An arginine on one strand of this target sits between two aspartates in neighbouring loops, forming a mixed-charge patch beside an exposed valine and isoleucine. The target is a PepSY domain-containing protein from Phyllobacteriaceae, and the binder is an antibody Fv.

Target sequence: MRQMLIALAATAGFTAAAFAQPPRDARPLSEILATIEASGDVAYFDEVEWDSDGYWEIEYYRADGGKVKIDVDPVSGETRR

Starting design: VH: EVQLVESGGGLVQPGGSLRLSCAASGFSINILGVHWVRQAPGKGLEWVASIVPRSGRKSYADSVKGRFTISADTSKNTAYLQMNSLRAEDTAVYYCARRNEDYTFYWGQGTLVTVSS VL: DIQMTQSPSSLSASVGDRVTITCRASQSVLFFVAWYQQKPGKAPKLLIYSADDLESGVPSRFSGSRSGTDFTLTISSLQPEDFATYYCQQDFTLRWTFGQGTKVEIK

Predicted starting complex, target first:
């Protein structure tokens, strides 16, 4: 029973480890943030976090105070929600 | 509940001046910015200017830069478009519009500006 | 500025037809694209925001989609009240830009 739980955790850990960092062919994070800043509508970035599901989670405030939450594919730079 | 009402349109000669008003209710223009968008007869929509009063950021379309000035009076919850050196091609319905935090938009009904001799 | 290239400029369709209108951004605008319907003498009416989110009160026959910088408005079954001009808009930047418009006419 306990070893089966450990195996499930190891499998989940391996899946999480497969997405523990951006892939080698990922765009630089600086390029992704620069694309967002090119809007001219960023007051500041509140959060930039690598998500184990394989994407960047980015939160920023627009110049008018509106909050934006987006998930960005590290390779293509495309947004998803 | 949210409402934008444009006013100040009319007939004006080339080279003349006109000031449009966009009175907002149901939100504060200090928090969320205001945009002016125009539509010439039979033509598409053209963004003209924007202001975000909190940051003081203003932006203008190249076609109006140097001739139009956007401003806001937050105590009256009203944005303005001062239009100088008017030309025939400035003839249009002028809308004010607002971007919401939820990514939606509100539009006013528009005010007609006619520039002709 | 970001160009929004909309096509077609006009189309003729019958009631019940599936109608597709496309808009291409000249550079990335993320998901910040809206679609509007406009009837003569009226302000634009928001249909779709954030590329694929349906505005409250808009019939479910309207939908939006995105692939990279290509955006699509679809009317799954055209109704008599849908004859109008449609515009895409990017609001990724404070300098909004609009597509040229697509006039949908009854065949």
């Amino acid at each position: 029973m306990r070893q089966m739980l450990i195996a499930l955790a190891a499998t989940a850990g391996f899946t999480a480890a497969a997405f523990a960092q951006p892939p080698r062919d990922a765009r630089p994070l600086s390029e992704i943030l620069a694309t967002i800043e090119a809007s001219g509508d960023v007051a500041y970035f509140d959060e930039v976090e690598w998500d184990s599901d394989g994407y960047w989670e980015i939160e920023y405030y627009r110049a008018d105070g509106g909050k934006v939450k987006i998930d960005v594919d590290p390779v293509s730079g495309e947004t998803r929600r | 509940e949210v409402q934008l009402v444009e006013s100040g349109g009319g007939l004006v000669q080339p080279g003349g001046s006109l000031r449009l008003s966009c009175a907002a209710s149901g939100f504060s223009i200090n928090i969320l910015g205001v945009h002016w968008v125009r539509q010439a007869p039979g033509k598409g929509l053209e963004w003209v200017a924007s202001i975000v009063p909190r940051s003081g950021r203003k932006s203008y379309a190249d076609s109006v830069k140097g001739r139009f000035t956007i401003s806001a009076d937050t105590s009256k919850n009203t944005a303005y478009l001062q239009m100088n050196s008017l030309r025939a091609e400035d003839t249009a319905v002028y809308y004010c519009a607002r971007r919401n935090e939820d990514y939606t938009f509100y539009w006013g009904q528009g005010t007609l500006v006619t520039v002709s001799s | 500025d970001i160009q929004m290239t909309q096509s077609p400029s006009s189309l003729s369709a019958s009631v019940g037809d599936r109608v597709t209108i496309t808009c291409r951004a000249s550079q990335s605008v993320l998901f910040f694209v809206a679609w509007y319907q406009q009837k003569p003498g009226k302000a634009p009416k928001l249909l779709i925001y954030s590329a694929d989110d349906l505005e409250s009160g808009v019939p479910s026959r309207f939908s939006g989609s995105r692939s990279g910088t290509d955006f699509t408005l679809t009317i799954s079954s055209l109704q008599p009240e849908d004859f109008a001009t449609y515009y895409c808009q990017q609001d990724f930047t404070l300098r909004w830009t609009f597509g040229q418009g697509t006039k949908v006419e009854i065949k």

All structures and binding effects described here come from computation, and none has been measured at the bench. Antibody residues carry H: for the heavy chain or L: for the light chain and are numbered sequentially along each chain. Residues without a prefix belong to the target.

At the start, the heavy chain faces Asp41 and Asp64, while CDR-L3 meets Arg62 and the helix ending at Ser39. CDR-L1 covers Val68 and Ile70, and CDR-L2 engages the terminal Arg81. Each mutant is built on the current lead, the best design so far, and compared with it.

## Mutant 1: L:Thr93Ser and L:Leu94Phe

Put simply, L:Thr93Ser with L:Leu94Phe is predicted to make this binder stick to the target more tightly. In CDR-L3, L:Thr93 only rests against Ser39, whereas the serine hydrogen-bonds to its backbone. L:Phe94 keeps the leucine's contact with Asp41 and adds a backbone-to-backbone hydrogen bond with Ser39. Elsewhere, H:Tyr103 bonds to the Lys67 backbone.

The loop appears to fit the end of the helix better, though neither swap can take sole credit. Both are carried forward into the current lead.

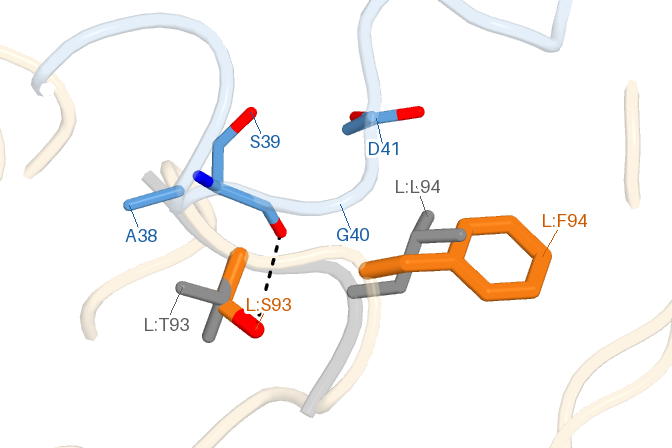
L:Thr93Ser and L:Leu94Phe beside Ala38, Ser39, Gly40 and Asp41, with old side chains in gray, new ones in orange and target residues in blue. Here and below, any dashes link polar atoms that lie close in one sampled model; a bond that most other predictions lack is treated as absent in the text.

## Mutant 2: L:Asp91Asn

With L:Asp91Asn, the modelled complex seems more loosely bound. The CDR-L3 aspartate forms a salt bridge with Arg62, while asparagine offers only a backbone hydrogen bond to it. H:Arg99 also loses its salt bridge with Asp41. Since the two side chains are nearly the same shape, the missing negative charge is the likely cause. The aspartate stays.

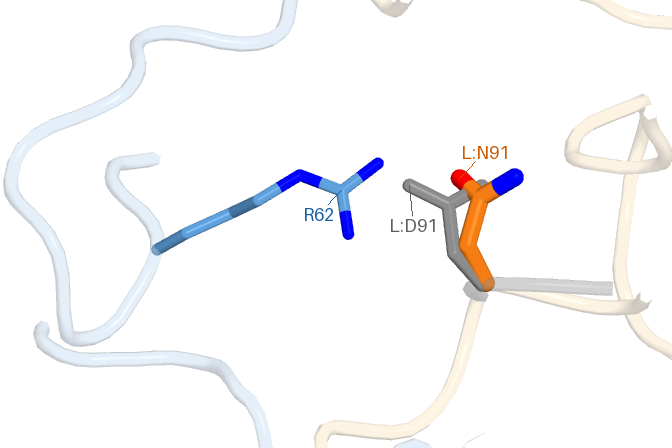
L:Asp91Asn next to Arg62.

## Mutant 3: H:Arg99Met and L:Asp91His

The variant with H:Arg99Met and L:Asp91His shows greatly reduced predicted binding. In the current lead, H:Arg99 of CDR-H3 pairs with Asp41 and Asp64, despite lying against the like-charged Arg62, and L:Asp91 pairs with Arg62. The mutant cannot be placed reliably on the target, so its contacts are unknown. Removing both charged partners plausibly leaves this patch unmatched. Neither swap is kept.

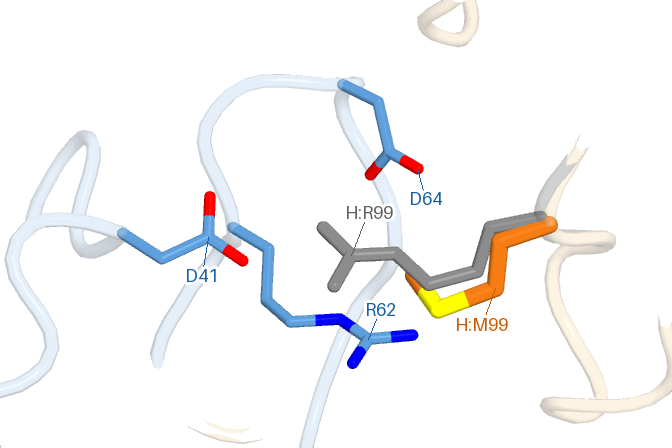
H:Arg99Met with Asp41, Arg62 and Asp64, the mutant overlaid on the current lead's pose.

## Mutant 4: L:Phe92Leu

L:Phe92Leu is expected to make the binder hold the target much less tightly. The CDR-L3 phenylalanine lies against Ile36 and Ser39 on the helix, but leucine reaches only Ser39, and the backbone bond from L:Phe94 to Ser39 disappears. New contacts by H:Arg57 and H:Tyr103 do not compensate. The ring probably both covers Ile36 and braces the loop, and it is retained.

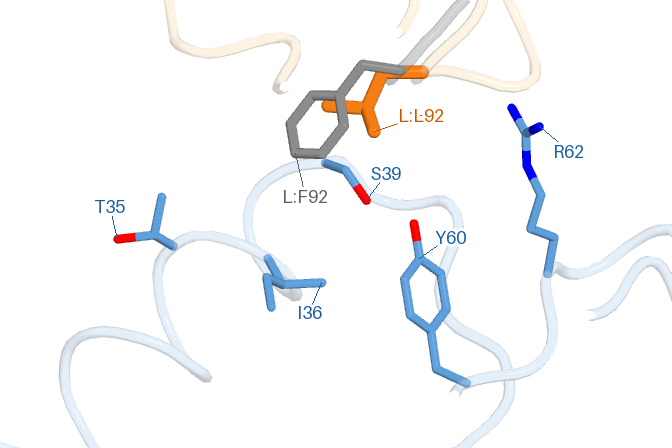
L:Phe92Leu among Thr35, Ile36, Ser39, Tyr60 and Arg62.

## Mutant 5: H:Leu32Pro and L:Phe32Tyr

With H:Leu32Pro and L:Phe32Tyr, the computed complex looks far looser. Beforehand, H:Leu32 in CDR-H1 only grazes Asp64, and L:Phe32 in CDR-L1 presses on Arg62 and Val68. No dependable pose emerges for the mutant, so contacts cannot explain the result. Proline could distort its loop, or the tyrosine hydroxyl could crowd the interface. Both swaps are dropped.

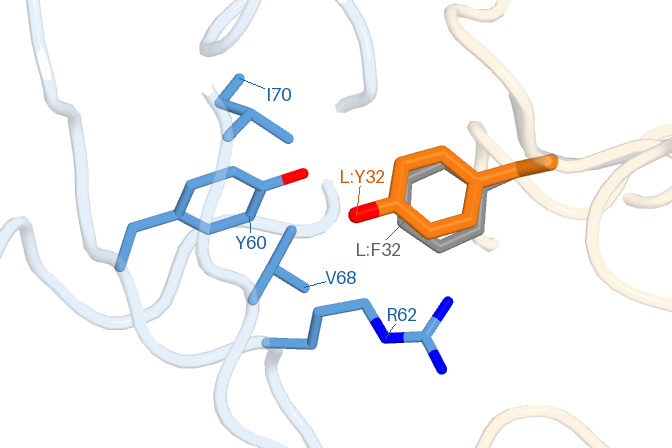
L:Phe32Tyr near Tyr60, Arg62, Val68 and Ile70, the mutant superimposed on the current lead's pose.

## Mutant 6: H:Arg99Gln and L:Phe32Leu

The mutant combining H:Arg99Gln and L:Phe32Leu shows sharply reduced binding in the prediction. Glutamine gives up the salt bridges to Asp41 and Asp64 and merely brushes Arg62 and Asp64. L:Leu32 keeps Val68 but loses Arg62, and L:Phe94 loses its backbone bond to Ser39.

H:Arg57 picks up Asp41, evidently to little benefit. The lost charge is a reasonable suspect, but this pair cannot separate the two effects. The current lead stands.

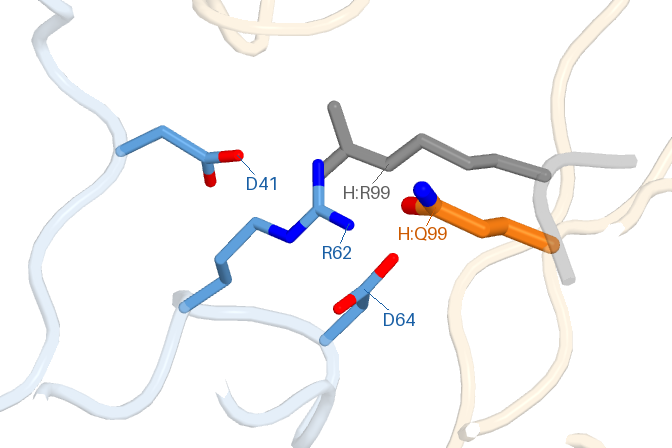
H:Arg99Gln beside Asp41, Arg62 and Asp64.

## Mutant 7: H:Gly33Lys and H:Glu101Asp

In short, H:Gly33Lys with H:Glu101Asp is predicted to tighten the binder's grip. The CDR-H1 glycine makes no lasting contact, whereas lysine forms a salt bridge with Asp41 and lies along Asp64. H:Arg99 lets go of Asp41 and stops pressing on Arg62, settling against Asp64 instead. H:Asp102 takes over the Lys67 backbone bond from H:Tyr103.

A second positive side chain may let the two aspartates be served with less crowding of Arg62. Neither residue at H:101 in CDR-H3 touches the target steadily, though an effect on loop shape is possible. Both swaps join the current lead.

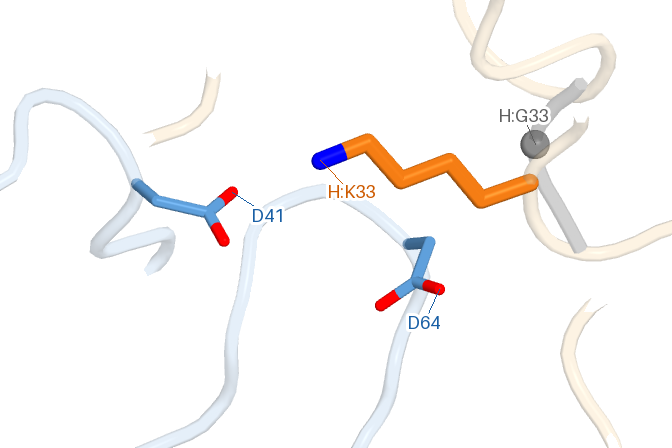
H:Gly33Lys with Asp41 and Asp64.

## Mutant 8: H:Lys33Gly and L:Ser93Thr

With the reversions H:Lys33Gly and L:Ser93Thr, the modelled complex seems much more loosely bound. Glycine forfeits the lysine's contacts with Asp41 and Asp64, and H:Arg99 returns to press on Arg62. Threonine touches Ser39 more fully than the serine now does, yet the L:Phe94 backbone bond is lost, as is the hold of H:Asp102 on Lys67.

H:Asp101 and L:Phe94 remain, so they apparently cannot sustain the earlier gains by themselves. The lysine and serine stay.

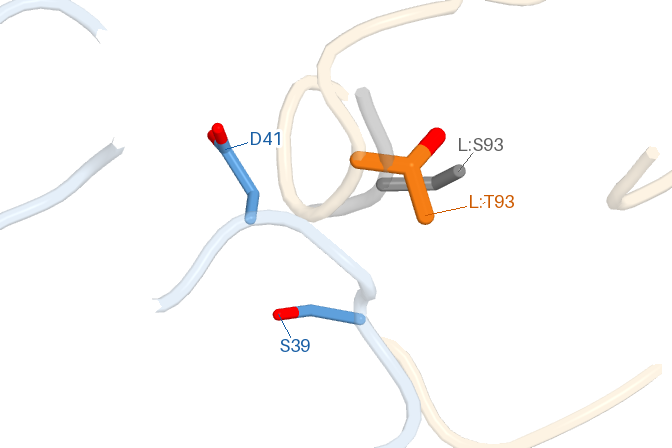
L:Ser93Thr beside Ser39 and Asp41.

## Mutant 9: L:Leu30Gly and L:Phe31His

The L:Leu30Gly and L:Phe31His variant shows a large drop in computed binding. In the current lead, these CDR-L1 residues cover the far end of the site, L:Leu30 against Thr79 and L:Phe31 against Ile70 and Arg81. The mutant's placement is too uncertain to read. Deleting one nonpolar side chain and making its neighbour more polar probably strips that cover away. Neither swap is adopted.

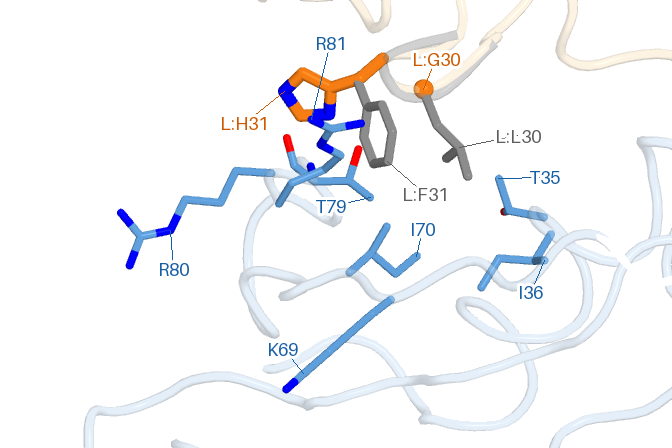
L:Leu30Gly and L:Phe31His near Ile70, Thr79, Arg80 and Arg81, the mutant overlaid on the current lead's pose.

## Mutant 10: L:Phe32Leu

On its own, L:Phe32Leu is predicted to make the binder stick more tightly. Leucine touches Arg62 and Val68 just as phenylalanine does, and the gains come from around it. The H:Asp102 backbone bonds to Arg62, H:Tyr103 reaches Val68, and L:Leu30 meets Tyr60. The smaller side chain may let these neighbours close in.

This swap enters the current lead. Its success points toward H:Arg99Gln as the problem in mutant 6, although the background has changed since then.

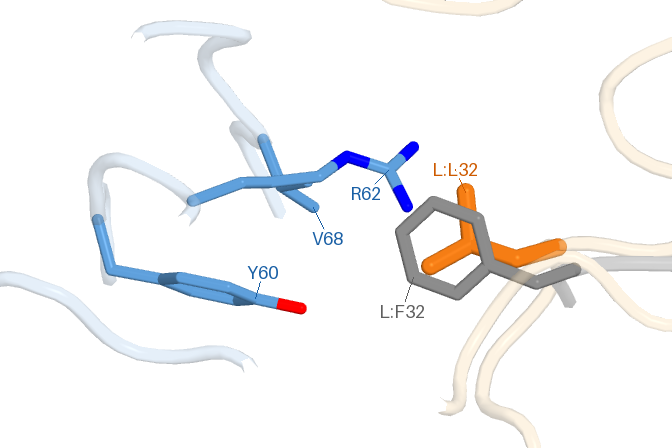
L:Phe32Leu among Tyr60, Arg62 and Val68.

## Mutant 11: L:Phe92Asn

With L:Phe92Asn, the complex seems far more weakly bound in the model. The ring now spans Ile36, Ala38 and Ser39, while asparagine only skims Ser39 and nearby residues. H:Arg57 loses its bond to the Gly40 backbone, and H:Arg99 shifts toward Arg62. Leucine and asparagine both miss Ile36, suggesting that this spot needs the reach of a large hydrophobic ring. Phenylalanine stays.

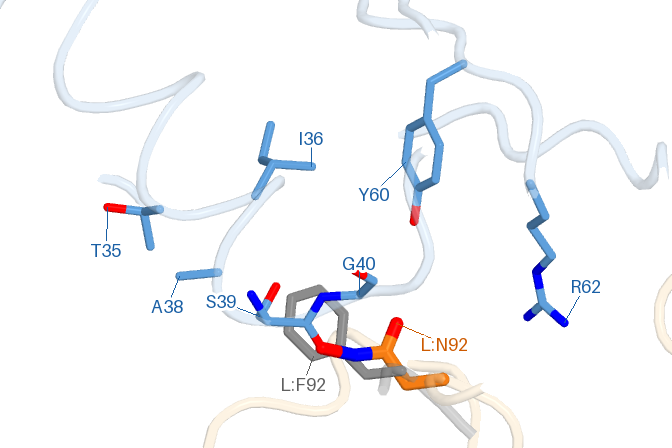
L:Phe92Asn with Ile36, Ala38, Ser39, Gly40, Tyr60 and Arg62.

## Mutant 12: H:Asp102Tyr and L:Ser93Arg

The variant carrying H:Asp102Tyr and L:Ser93Arg shows much poorer predicted binding. H:Asp102 in CDR-H3 bonds to Arg62 and the Lys67 backbone and rests against Lys67, but tyrosine makes no stable contact. Its neighbour H:Tyr103 loses Lys69 and Arg81 too.

L:Arg93 improves on the serine's faint contacts by touching Ser39 and bonding to the Ala38 backbone, although L:Phe92 loses Ala38. The loosened CDR-H3 seems the likelier cause, but neither swap is isolated. Both are set aside.

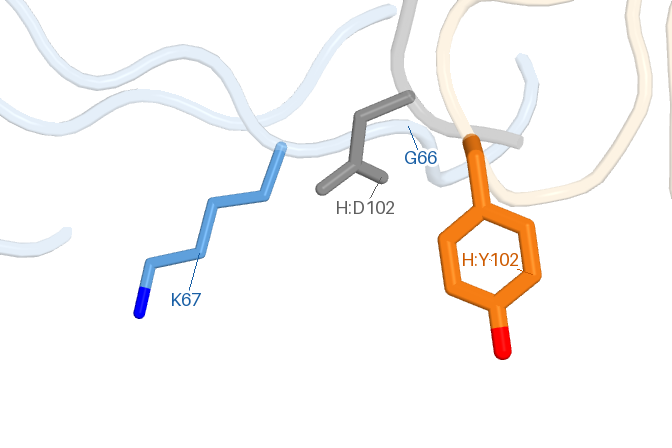
H:Asp102Tyr beside Gly66 and Lys67.

## Mutant 13: H:Leu32Gly and H:Arg99Leu

Put plainly, H:Leu32Gly with H:Arg99Leu is expected to weaken the binder's hold. Position H:32 barely reaches Asp64 either way. H:Leu99 loses the arginine's salt bridge with Asp64 and its contact with Gly66, and H:Asp102 loses its bonds to Arg62 and Lys67.

H:Lys33 regains its salt bridge with Asp41, absent from the current lead, but now lies near the like-charged Arg62. Replacing H:Arg99 thus appears to move the repulsion elsewhere while unsettling CDR-H3. The current lead is unchanged.

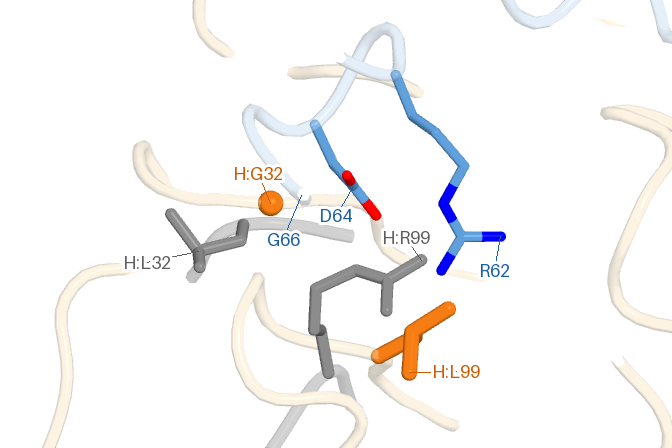
H:Leu32Gly and H:Arg99Leu with Arg62, Asp64 and Gly66.

## Mutant 14: L:Phe31Met

With L:Phe31Met, the modelled complex seems about as tightly bound as before. Methionine keeps the ring's contacts with Ile70 and Arg81 but not Val68. H:Tyr103 loses Arg81 and L:Phe94 loses Ala63, at no evident cost. Nonpolar bulk appears to matter more than aromaticity here. With nothing gained, the phenylalanine remains.

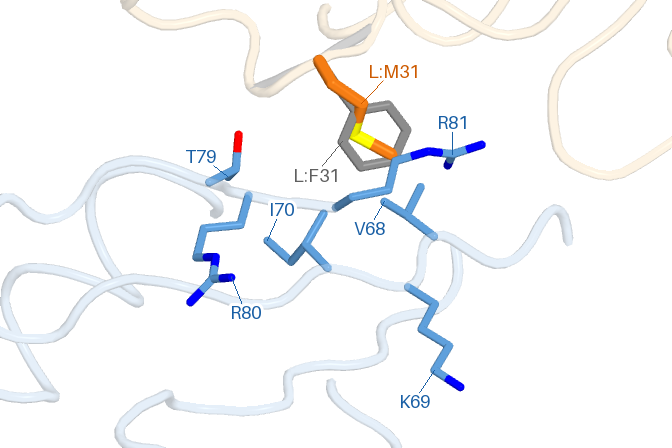
L:Phe31Met near Val68, Ile70, Thr79 and Arg81.

## Mutant 15: H:Arg99Leu and H:Tyr103Gln

The H:Arg99Leu and H:Tyr103Gln variant shows reduced computed binding. Leucine touches Asp64 but cannot pair with its charge. H:Tyr103 lies on Val68 and Arg81 and bonds to the Lys69 backbone, whereas glutamine holds none of them. H:Asp102 again releases Arg62 and Lys67.

H:Lys33 bridges to both Asp41 and Asp64, close to Arg62, which may soften the loss without replacing the grip of CDR-H3. Neither swap is kept.

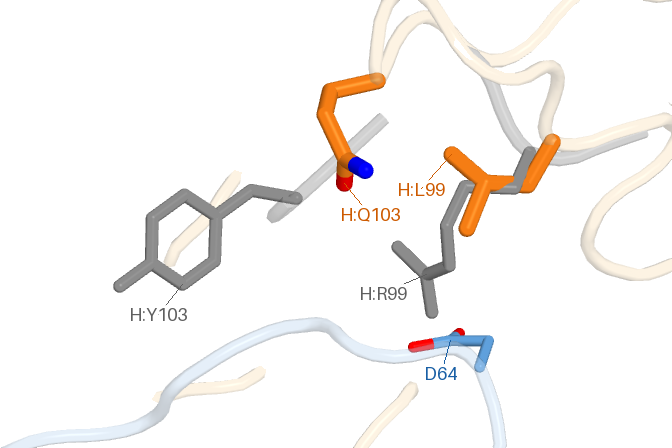
H:Arg99Leu and H:Tyr103Gln with Asp64, the current lead overlaid on the mutant's pose.

## The resulting design

The best design overall is mutant 10, which carries H:Gly33Lys, H:Glu101Asp, L:Phe32Leu, L:Thr93Ser and L:Leu94Phe. It is predicted to bind far better than the starting design, with a confidently modelled interface.

Final design: VH: EVQLVESGGGLVQPGGSLRLSCAASGFSINILKVHWVRQAPGKGLEWVASIVPRSGRKSYADSVKGRFTISADTSKNTAYLQMNSLRAEDTAVYYCARRNDDYTFYWGQGTLVTVSS VL: DIQMTQSPSSLSASVGDRVTITCRASQSVLFLVAWYQQKPGKAPKLLIYSADDLESGVPSRFSGSRSGTDFTLTISSLQPEDFATYYCQQDFSFRWTFGQGTKVEIK

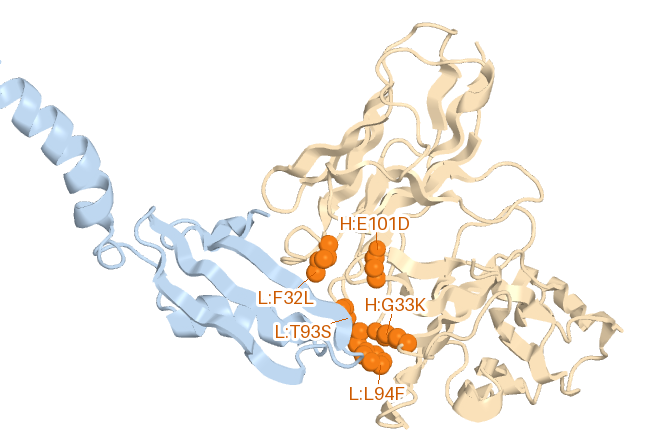
The whole final complex, with the target in pale blue, the binder in pale orange and side chains that differ from the start as orange spheres.

## What this target wants

The predictions favor matched charges at the centre: an aspartate at L:91 for Arg62, and positive side chains at H:99 and H:33 beside the acidic loops. Every mutant lacking H:Arg99 fares worse, though each carries a second swap. At the helix, they favor phenylalanine at L:92 over Ile36, followed by L:Ser93 and L:Phe94, which accompany a backbone bond to Ser39.

Across Val68 and Ile70, they favor nonpolar side chains of fitting size: leucine at L:30, phenylalanine or methionine at L:31, and leucine over phenylalanine at L:32. H:Asp102 and H:Tyr103 supply hydrogen bonds to the strand backbone at Lys67 and Lys69. L:Asp53 pairs with Arg81 and the framework residue L:Arg66 bonds to Thr79, but neither is tested.

The changes to avoid are neutralizing L:91 or H:99, shrinking L:92, stripping nonpolar bulk from L:30 and L:31 together, and disturbing the contacts of CDR-H3 with the strand. A new salt bridge elsewhere does not make up for such losses in these models.